User: The target is the bacterial DNA repair protein MmcB-related protein.

Target sequence: MLRAEDIRRGVERLLAAHGLVSLAEFPLPCGRRLDLLALDRSGRFVAVEIKTTLQDFRSDHKWGEYLPWADRFAFAVPIGFPVDCLPPQEGVVIADRFEAAWLREARERPLAPARRRALLLRFARVAARRLQGNDGADPRDDG

Starting minibinder: SDFMDLLSKAMAPDNTIEQLKQLIAKSSQFEKEAKQKIDKFVASLGGLSKEEKEKFREFLHFIVVLSYYLIRRHLKANLKELKNQ

Backbone model:
């Protein structure tokens, strides 16, 4: 049975093969956690949200809140997911635990420079806190 | 064709770890080349609007991506199995 973790592992490998580093369960300032946030060598961000079923997508009325926090946004879904039901403006990755591939490229919506700087800092702080054995959350961000 | 040749080799029962890695790399190269050929083919078409060309391009890309995804999935599953031996 395919689970969100299997899809995440496939996406993580796809991103790493293209030189991106990523953090799972990324805490955004709005209080939501993004399934994956990836960073390339040029300081550009790719956000990925995993949807295992159509109901999973249809019950999420807040996924649009992620769009301002990345240069590119994509849904990651298992094989057989009804891709034409996803918003056509966003990217689509098909994935399982062994392989992932871009079915539809994400459109580029560049982050404003100030937001990019804030997100780079946040990415670094989350990563550093996780290396120290913390969950990566900044206590001030939870408040 | 490149796809059929790759599929035949991917289904061979006695691939080594190094052969599987090589086939995975070739599959990614062939997919990239196929998408580039599709882009050139669609751009050269007459009698279609820009929107019609984009939809046709997307459809052909979908077929290519899914086809090579399945081959690489198979190869990577076999690679993991051999590494666990």
């Amino acid at each position: 049975m395919l689970r969100a973790e299997d899809i995440r592992r496939g996406v993580e490998r796809l991103l790493a093969a293209h030189g991106l580093v990523s953090l799972a369960e990324f805490p955004l300032p709005c209080g939501r956690r993004l399934d994956l946030l990836a960073l390339d060598r040029s300081g550009r961000f790719v956000a990925v949200e995993i949807k295992t079923t159509l109901q999973d997508f249809r019950s999420d009325h807040k996924w649009g809140e992620y769009l301002p926090w990345a240069d590119r946004f994509a849904f990651a879904v298992p094989i057989g997911f009804p891709v034409d039901c996803l918003p056509p403006q966003e990217g689509v990755v098909i994935a399982d635990r062994f392989e992932a591939a871009w079915l539809r490229e994400a459109r580029e919506r560049p982050l404003a420079p100030a937001r990019r700087r804030a997100l780079l800092l946040r990415f670094a702080r989350v990563a550093a806190r996780r290396l120290q054995g913390n969950d990566g959350a900044d206590p001030r961000d939870d408040g | 064709s490149d796809f059929m040749d790759l599929l035949s080799k991917a289904m061979a029962p006695d691939n080594t770890i190094e052969q599987l890695k090589q086939l995975i790399a070739k599959s990614s190269q062939f997919e990239k080349e196929a998408k580039q050929k599709i882009d050139k083919f669609v751009a050269s078409l007459g009698g279609l609007s820009k929107e019609e060309k984009e939809k046709f391009r997307e459809f052909l890309h979908f077929i290519v991506v899914l086809s090579y995804y399945l081959i690489r999935r198979h190869l990577k599953a076999n690679l993991k199995e051999l590494k666990n031996q």

Advisor: All structures and effects on binding discussed here are computed, not measured.

User: What does K80->Y do to the binder?

Advisor: Binder K80 rests on target F98, close to the target's positive R9 and R97. The mutation is predicted to be beneficial, making this mutant the incumbent, the best design so far. Tyrosine keeps the F98 contact and hydrogen-bonds to R97, and it probably relieves charge repulsion.

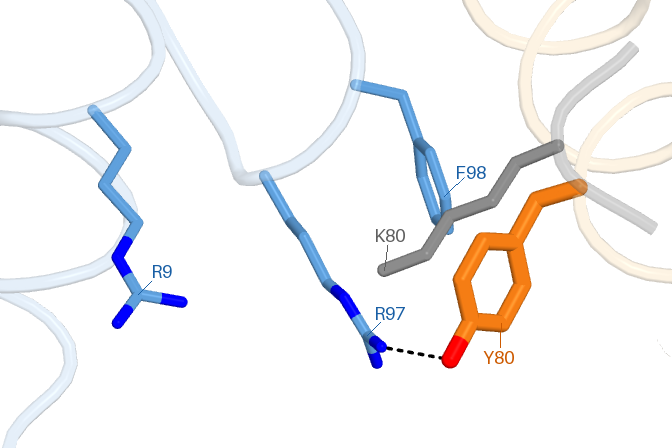
K80->Y, with the old side chain gray, the new one orange and target R9, R97 and F98 blue. Throughout, dashed lines are the polar contacts of just the one model drawn; the text counts only contacts that most of the models share.

User: What about L66->W, Y69->M and A77->V together?

Advisor: Binder L66 grazes target I94 and L103, and A77 touches target F98. Binder Y69 lies against target I94, E99, A100 and A101 and hydrogen-bonds to D96. Computed binding goes down sharply. No reliable bound structure emerges, and the blame cannot be assigned to any one mutation.

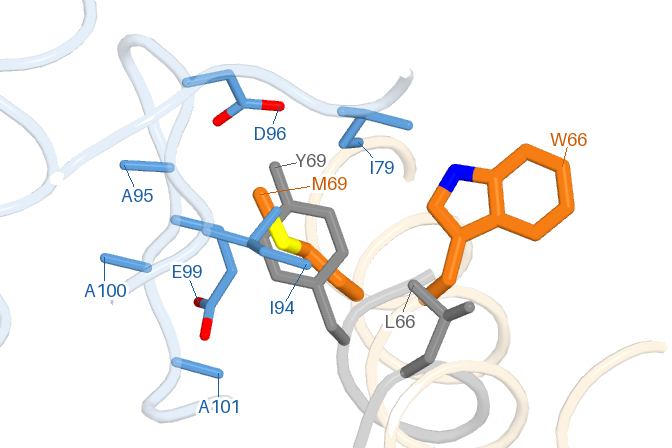
Y69->M and L66->W beside target I79, I94, D96 and E99 to A101.

User: And A77->K?

Advisor: The alanine touches only target F98. Lysine is predicted to boost binding and joins the incumbent. It also meets F98, while binder Y80 loses its hydrogen bond to target R97. The longer chain may cover the ring better, though the contacts leave the reason open.

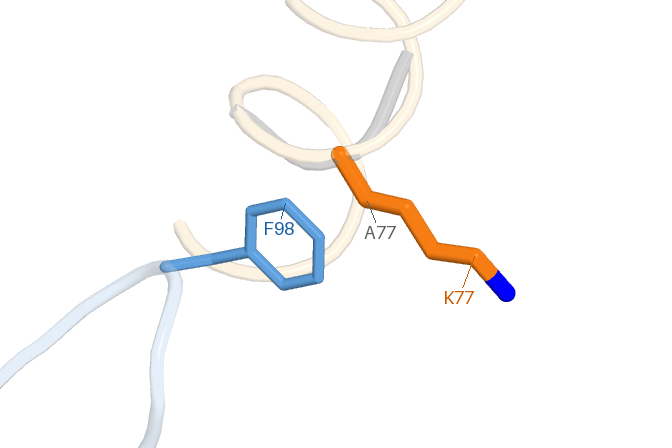
A77->K beside target F98.

User: How does L70->D fare?

Advisor: Binder L70 sits against target I79. The mutation is predicted to be severely damaging. The mutant cannot be placed with confidence; a charge beside a nonpolar residue may be costly, and aspartate also suits helices poorly.

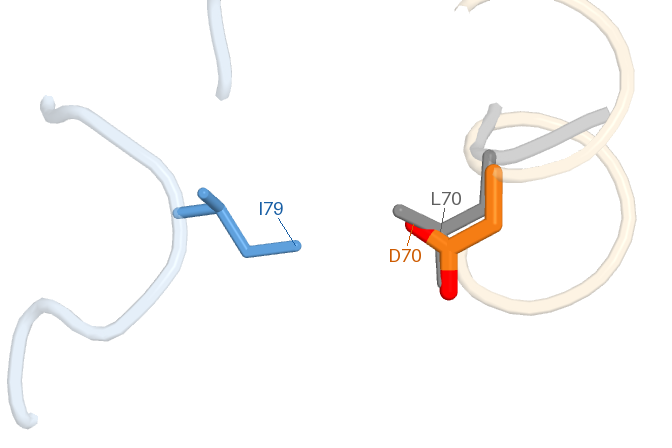
L70->D near target I79, overlaid on the incumbent's pose.

User: What happens with Y69->R?

Advisor: In the incumbent, Y69 contacts target I94, A95 and E99 to A101, and hydrogen-bonds to D96, including its backbone. Predicted binding falls steeply, leaving no dependable pose. A flexible, charged chain is probably a poor substitute for a flat ring on this largely nonpolar patch.

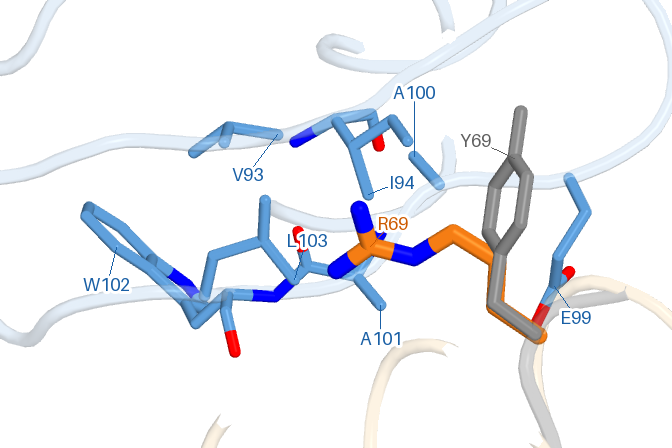
Y69->R on the incumbent's pose, with target I94 and E99 to L103.

User: And R72->N with R73->P?

Advisor: Binder R72 and R73 form salt bridges with target E99 and D96, respectively. The pair is predicted to be strongly deleterious, and the binding geometry becomes uncertain. Losing the charges could explain this, as could proline distorting the binder's third helix.

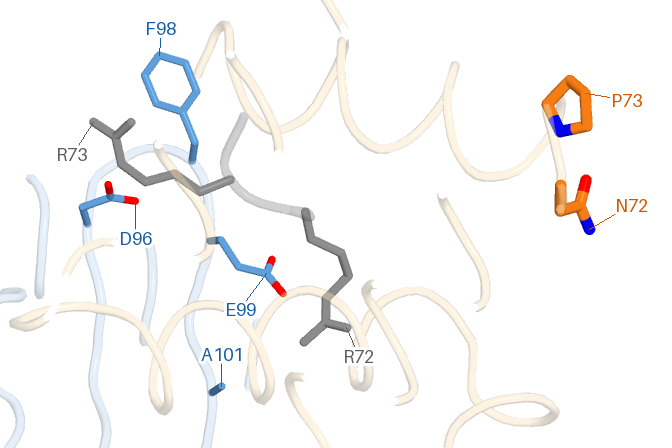
R72->N and R73->P on the incumbent's pose, near target D96, F98 and E99.

User: What of F62->M, Y69->R and R73->K?

Advisor: Binder F62 touches target L103, Y69 covers the patch around target I94, and R73 pairs with target D96. This mutant is predicted to diminish binding greatly and has no convincing pose. Y69->R is already damaging alone, so the result says little about the other two.

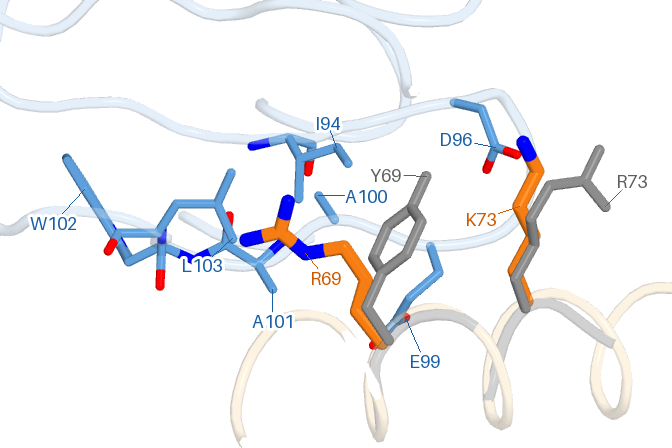
Y69->R and R73->K on the incumbent's pose, with target I94, D96 and E99 to L103.

User: What does R73->L do alone?

Advisor: It replaces the arginine paired with target D96. Computed binding goes down. Leucine touches target D96, F98 and E99, while binder L66 and Y69 gain contact with target I79 and Y69 leaves target A101. The added packing apparently cannot make up for the salt bridge.

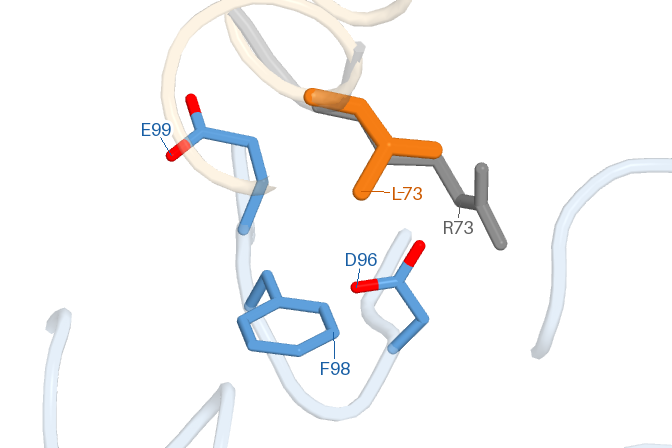
R73->L among target D96, F98 and E99.

User: And Q36->E?

Advisor: Q36, in the binder's second helix, has no lasting contact with the target. The mutation is predicted to be neutral and is not kept. Glutamate also stays out of the interface, which probably explains why.

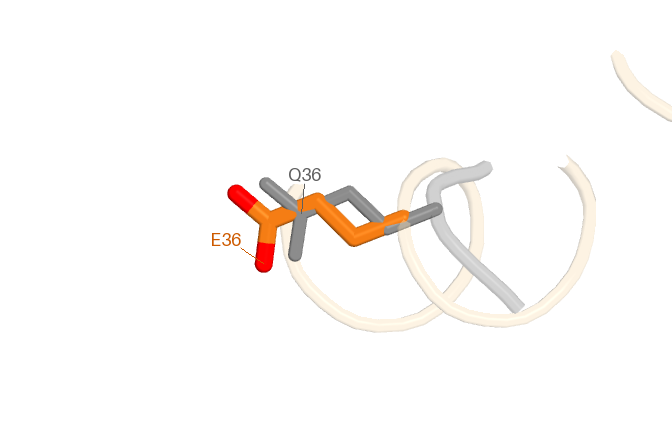
Q36->E, with no target residue near enough to draw.

User: How about F62->N, R73->V and K76->Q?

Advisor: Binder F62 meets target L103 and R73 pairs with target D96, while K76 lies along target F98 and pairs with E99. The combination is predicted to be highly damaging. No trustworthy complex results, plausibly because positive partners for the target's acidic residues are gone, though the individual effects are unresolved.

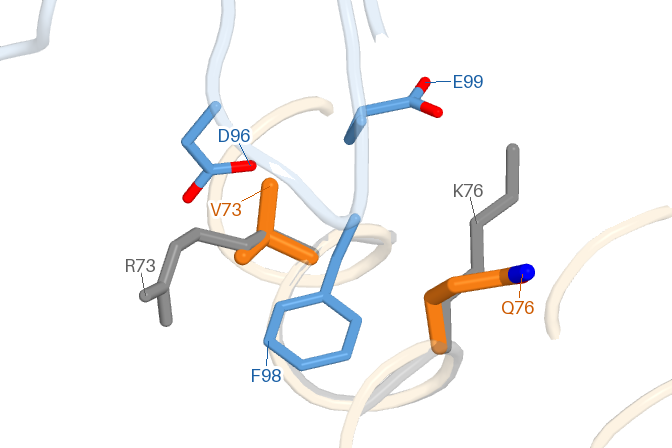
K76->Q and R73->V on the incumbent's pose, facing target D96, F98 and E99.

User: What comes of L66->I with Y69->W?

Advisor: Binder L66 only brushes target I94 and L103, while Y69 occupies the I94 patch and hydrogen-bonds to target D96. Computed binding goes up, and both mutations enter the incumbent. Both new residues reach target I79. Tryptophan keeps the patch covered and hydrogen-bonds to the backbone of target I94 and E99, and binder R73 gains contact with E99. Fuller packing may be the reason, but neither mutation can be credited alone.

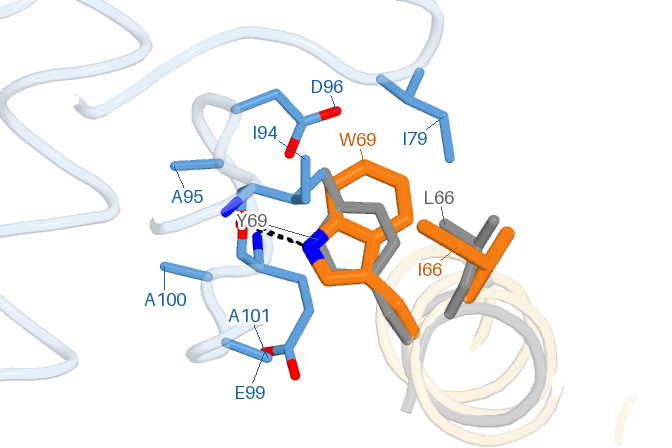
Y69->W and L66->I against target I79, I94 to D96 and E99 to A101.

User: And R72->M, R73->A and K77->L?

Advisor: The binder's arginines pair with target E99 and D96, and its K77 touches target F98. A large loss of binding is predicted, with no settled pose. Stripping positive charge from opposite those acidic residues is a likely cause.

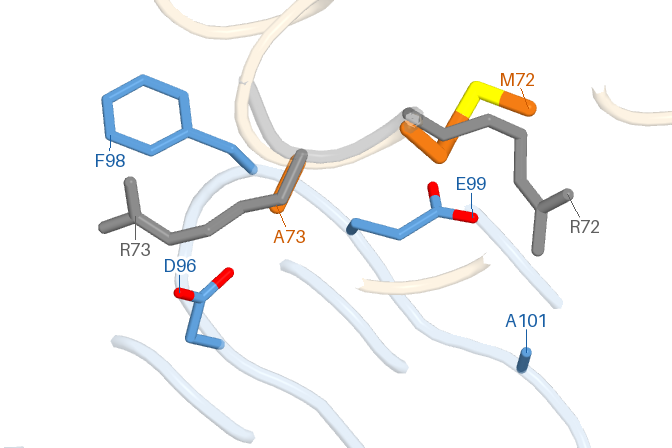
R73->A and R72->M on the incumbent's pose, near target D96, F98 and E99.

User: What does F62->E do?

Advisor: Binder F62 leans on target L103. Glutamate is predicted to be tolerated, with no clear gain, so the incumbent stands. E62 still touches L103, as binder I66 now does, while binder L70 loses contact with target I79. An aromatic ring seems unnecessary at position 62.

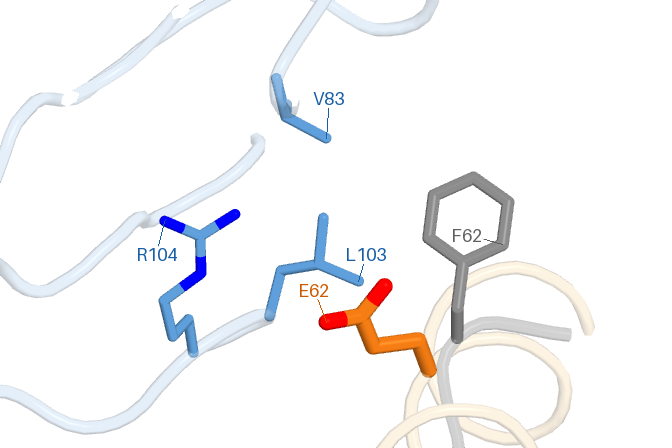
F62->E near target V83, L103 and R104.

User: What about E58->Q, F62->E and W69->Y together?

Advisor: Binder E58 has no stable target contact, F62 touches target L103, and W69 covers the I94 patch with hydrogen bonds to the target backbone. This mutant is predicted to be advantageous and becomes the incumbent.

Q58 hydrogen-bonds to the backbone of target L103. E62 touches L103 and forms a salt bridge with target R104, despite lying near the target's negative D84. Y69 regains its hydrogen bonds to target D96. Again, binder I66 gains target L103 and binder L70 leaves target I79. The new polar contacts may drive the gain, but F62->E is neutral alone and the other mutations are not isolated.

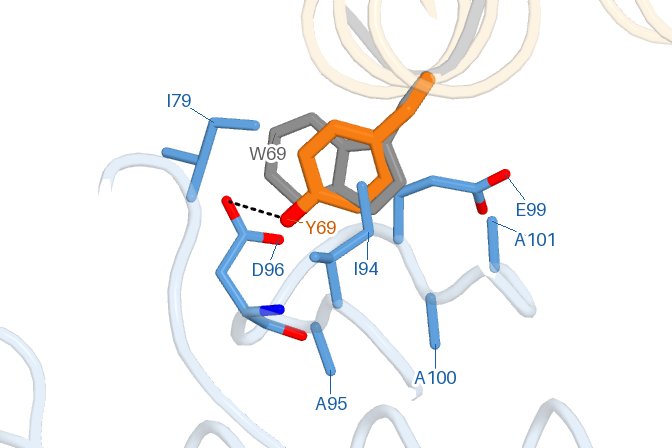
W69->Y against target I79, I94 to D96 and E99 to A101.

User: How do K76->L and Y80->I fare?

Advisor: Both original residues touch target F98, and K76 also pairs with target E99. The mutations are predicted to diminish binding sharply, and the binder's placement becomes unreliable. The missing charge, poorer packing around F98, or both could be responsible.

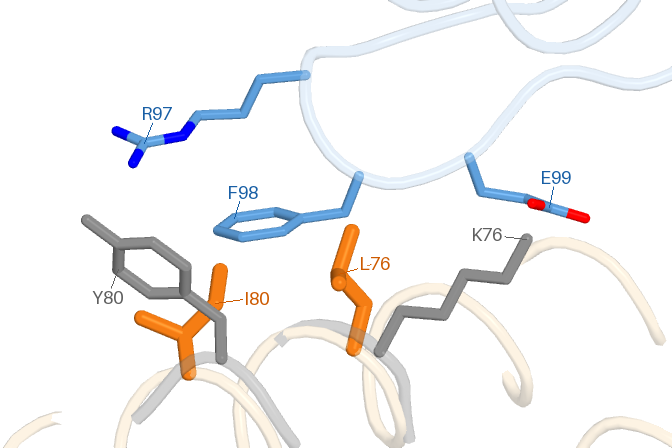
K76->L and Y80->I on the incumbent's pose, beside target R97, F98 and E99.

User: And K21->N?

Advisor: K21, in the binder's second helix, makes no persistent target contact. Computed binding is essentially unchanged, so the incumbent stays. Asparagine makes none either, consistent with a position outside the interface.

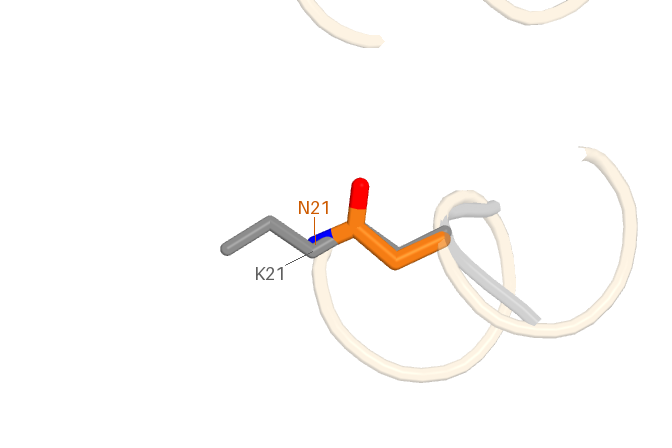
K21->N, with no target residue close enough to show.

User: What happens with E62->K and R72->Q?

Advisor: Binder E62 touches target L103 and pairs with R104, while binder R72 pairs with target E99. This mutant is predicted to be strongly deleterious. The new residues still touch L103 and E99, respectively, but the salt bridges vanish, along with binder Q58's hydrogen bond to the target backbone. Since uncharged F62 is also acceptable, the harm may come from placing a positive charge near R104 or from losing R72.

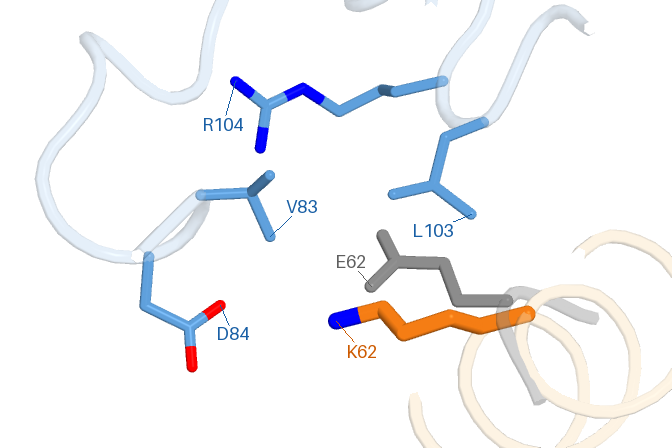
E62->K near target V83, D84, L103 and R104.

User: Which design is best overall?

Advisor: The incumbent carrying E58->Q, F62->E, L66->I, A77->K and K80->Y, which is predicted to bind far better than the start, with a confidently modelled interface.

Its sequence: SDFMDLLSKAMAPDNTIEQLKQLIAKSSQFEKEAKQKIDKFVASLGGLSKEEKEKFRQFLHEIVVISYYLIRRHLKKNLYELKNQ

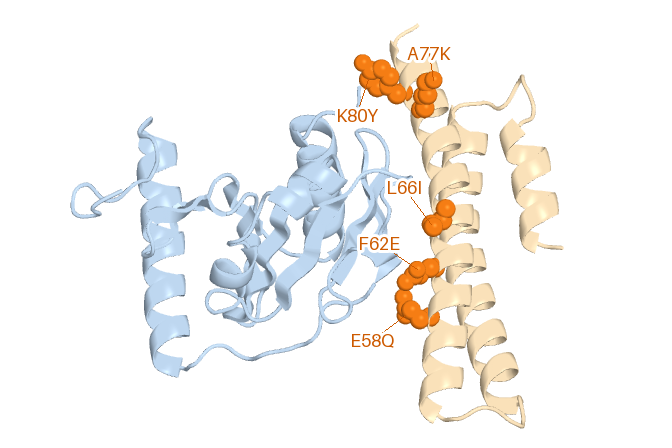
The final complex, with the target pale blue, the binder pale orange and side chains that differ from the start as orange spheres.

User: What does this target want from a binder?

Advisor: The predictions favor a helix lying against target residues I94 to R104. At its center, binder position 69 suits an aromatic side chain that can donate a hydrogen bond, either tyrosine or tryptophan. Nearby, nonpolar V65 and I66 cover target L103 and I79.

Positive residues at binder positions 72, 73 and 76 pair with target D96 and E99, with the most direct evidence for R73. Lysine at 77 and tyrosine at 80 are favored against target F98. At the other end, binder Q58 and E62, favored in combination with Y69, reach the target's L103 backbone and R104.

The predictions argue against arginine at 69, aspartate at 70 and leucine at 73. On the weaker evidence of combined mutations, they also disfavor proline within this helix, lysine at 62 and removing the charge at 72 or 76.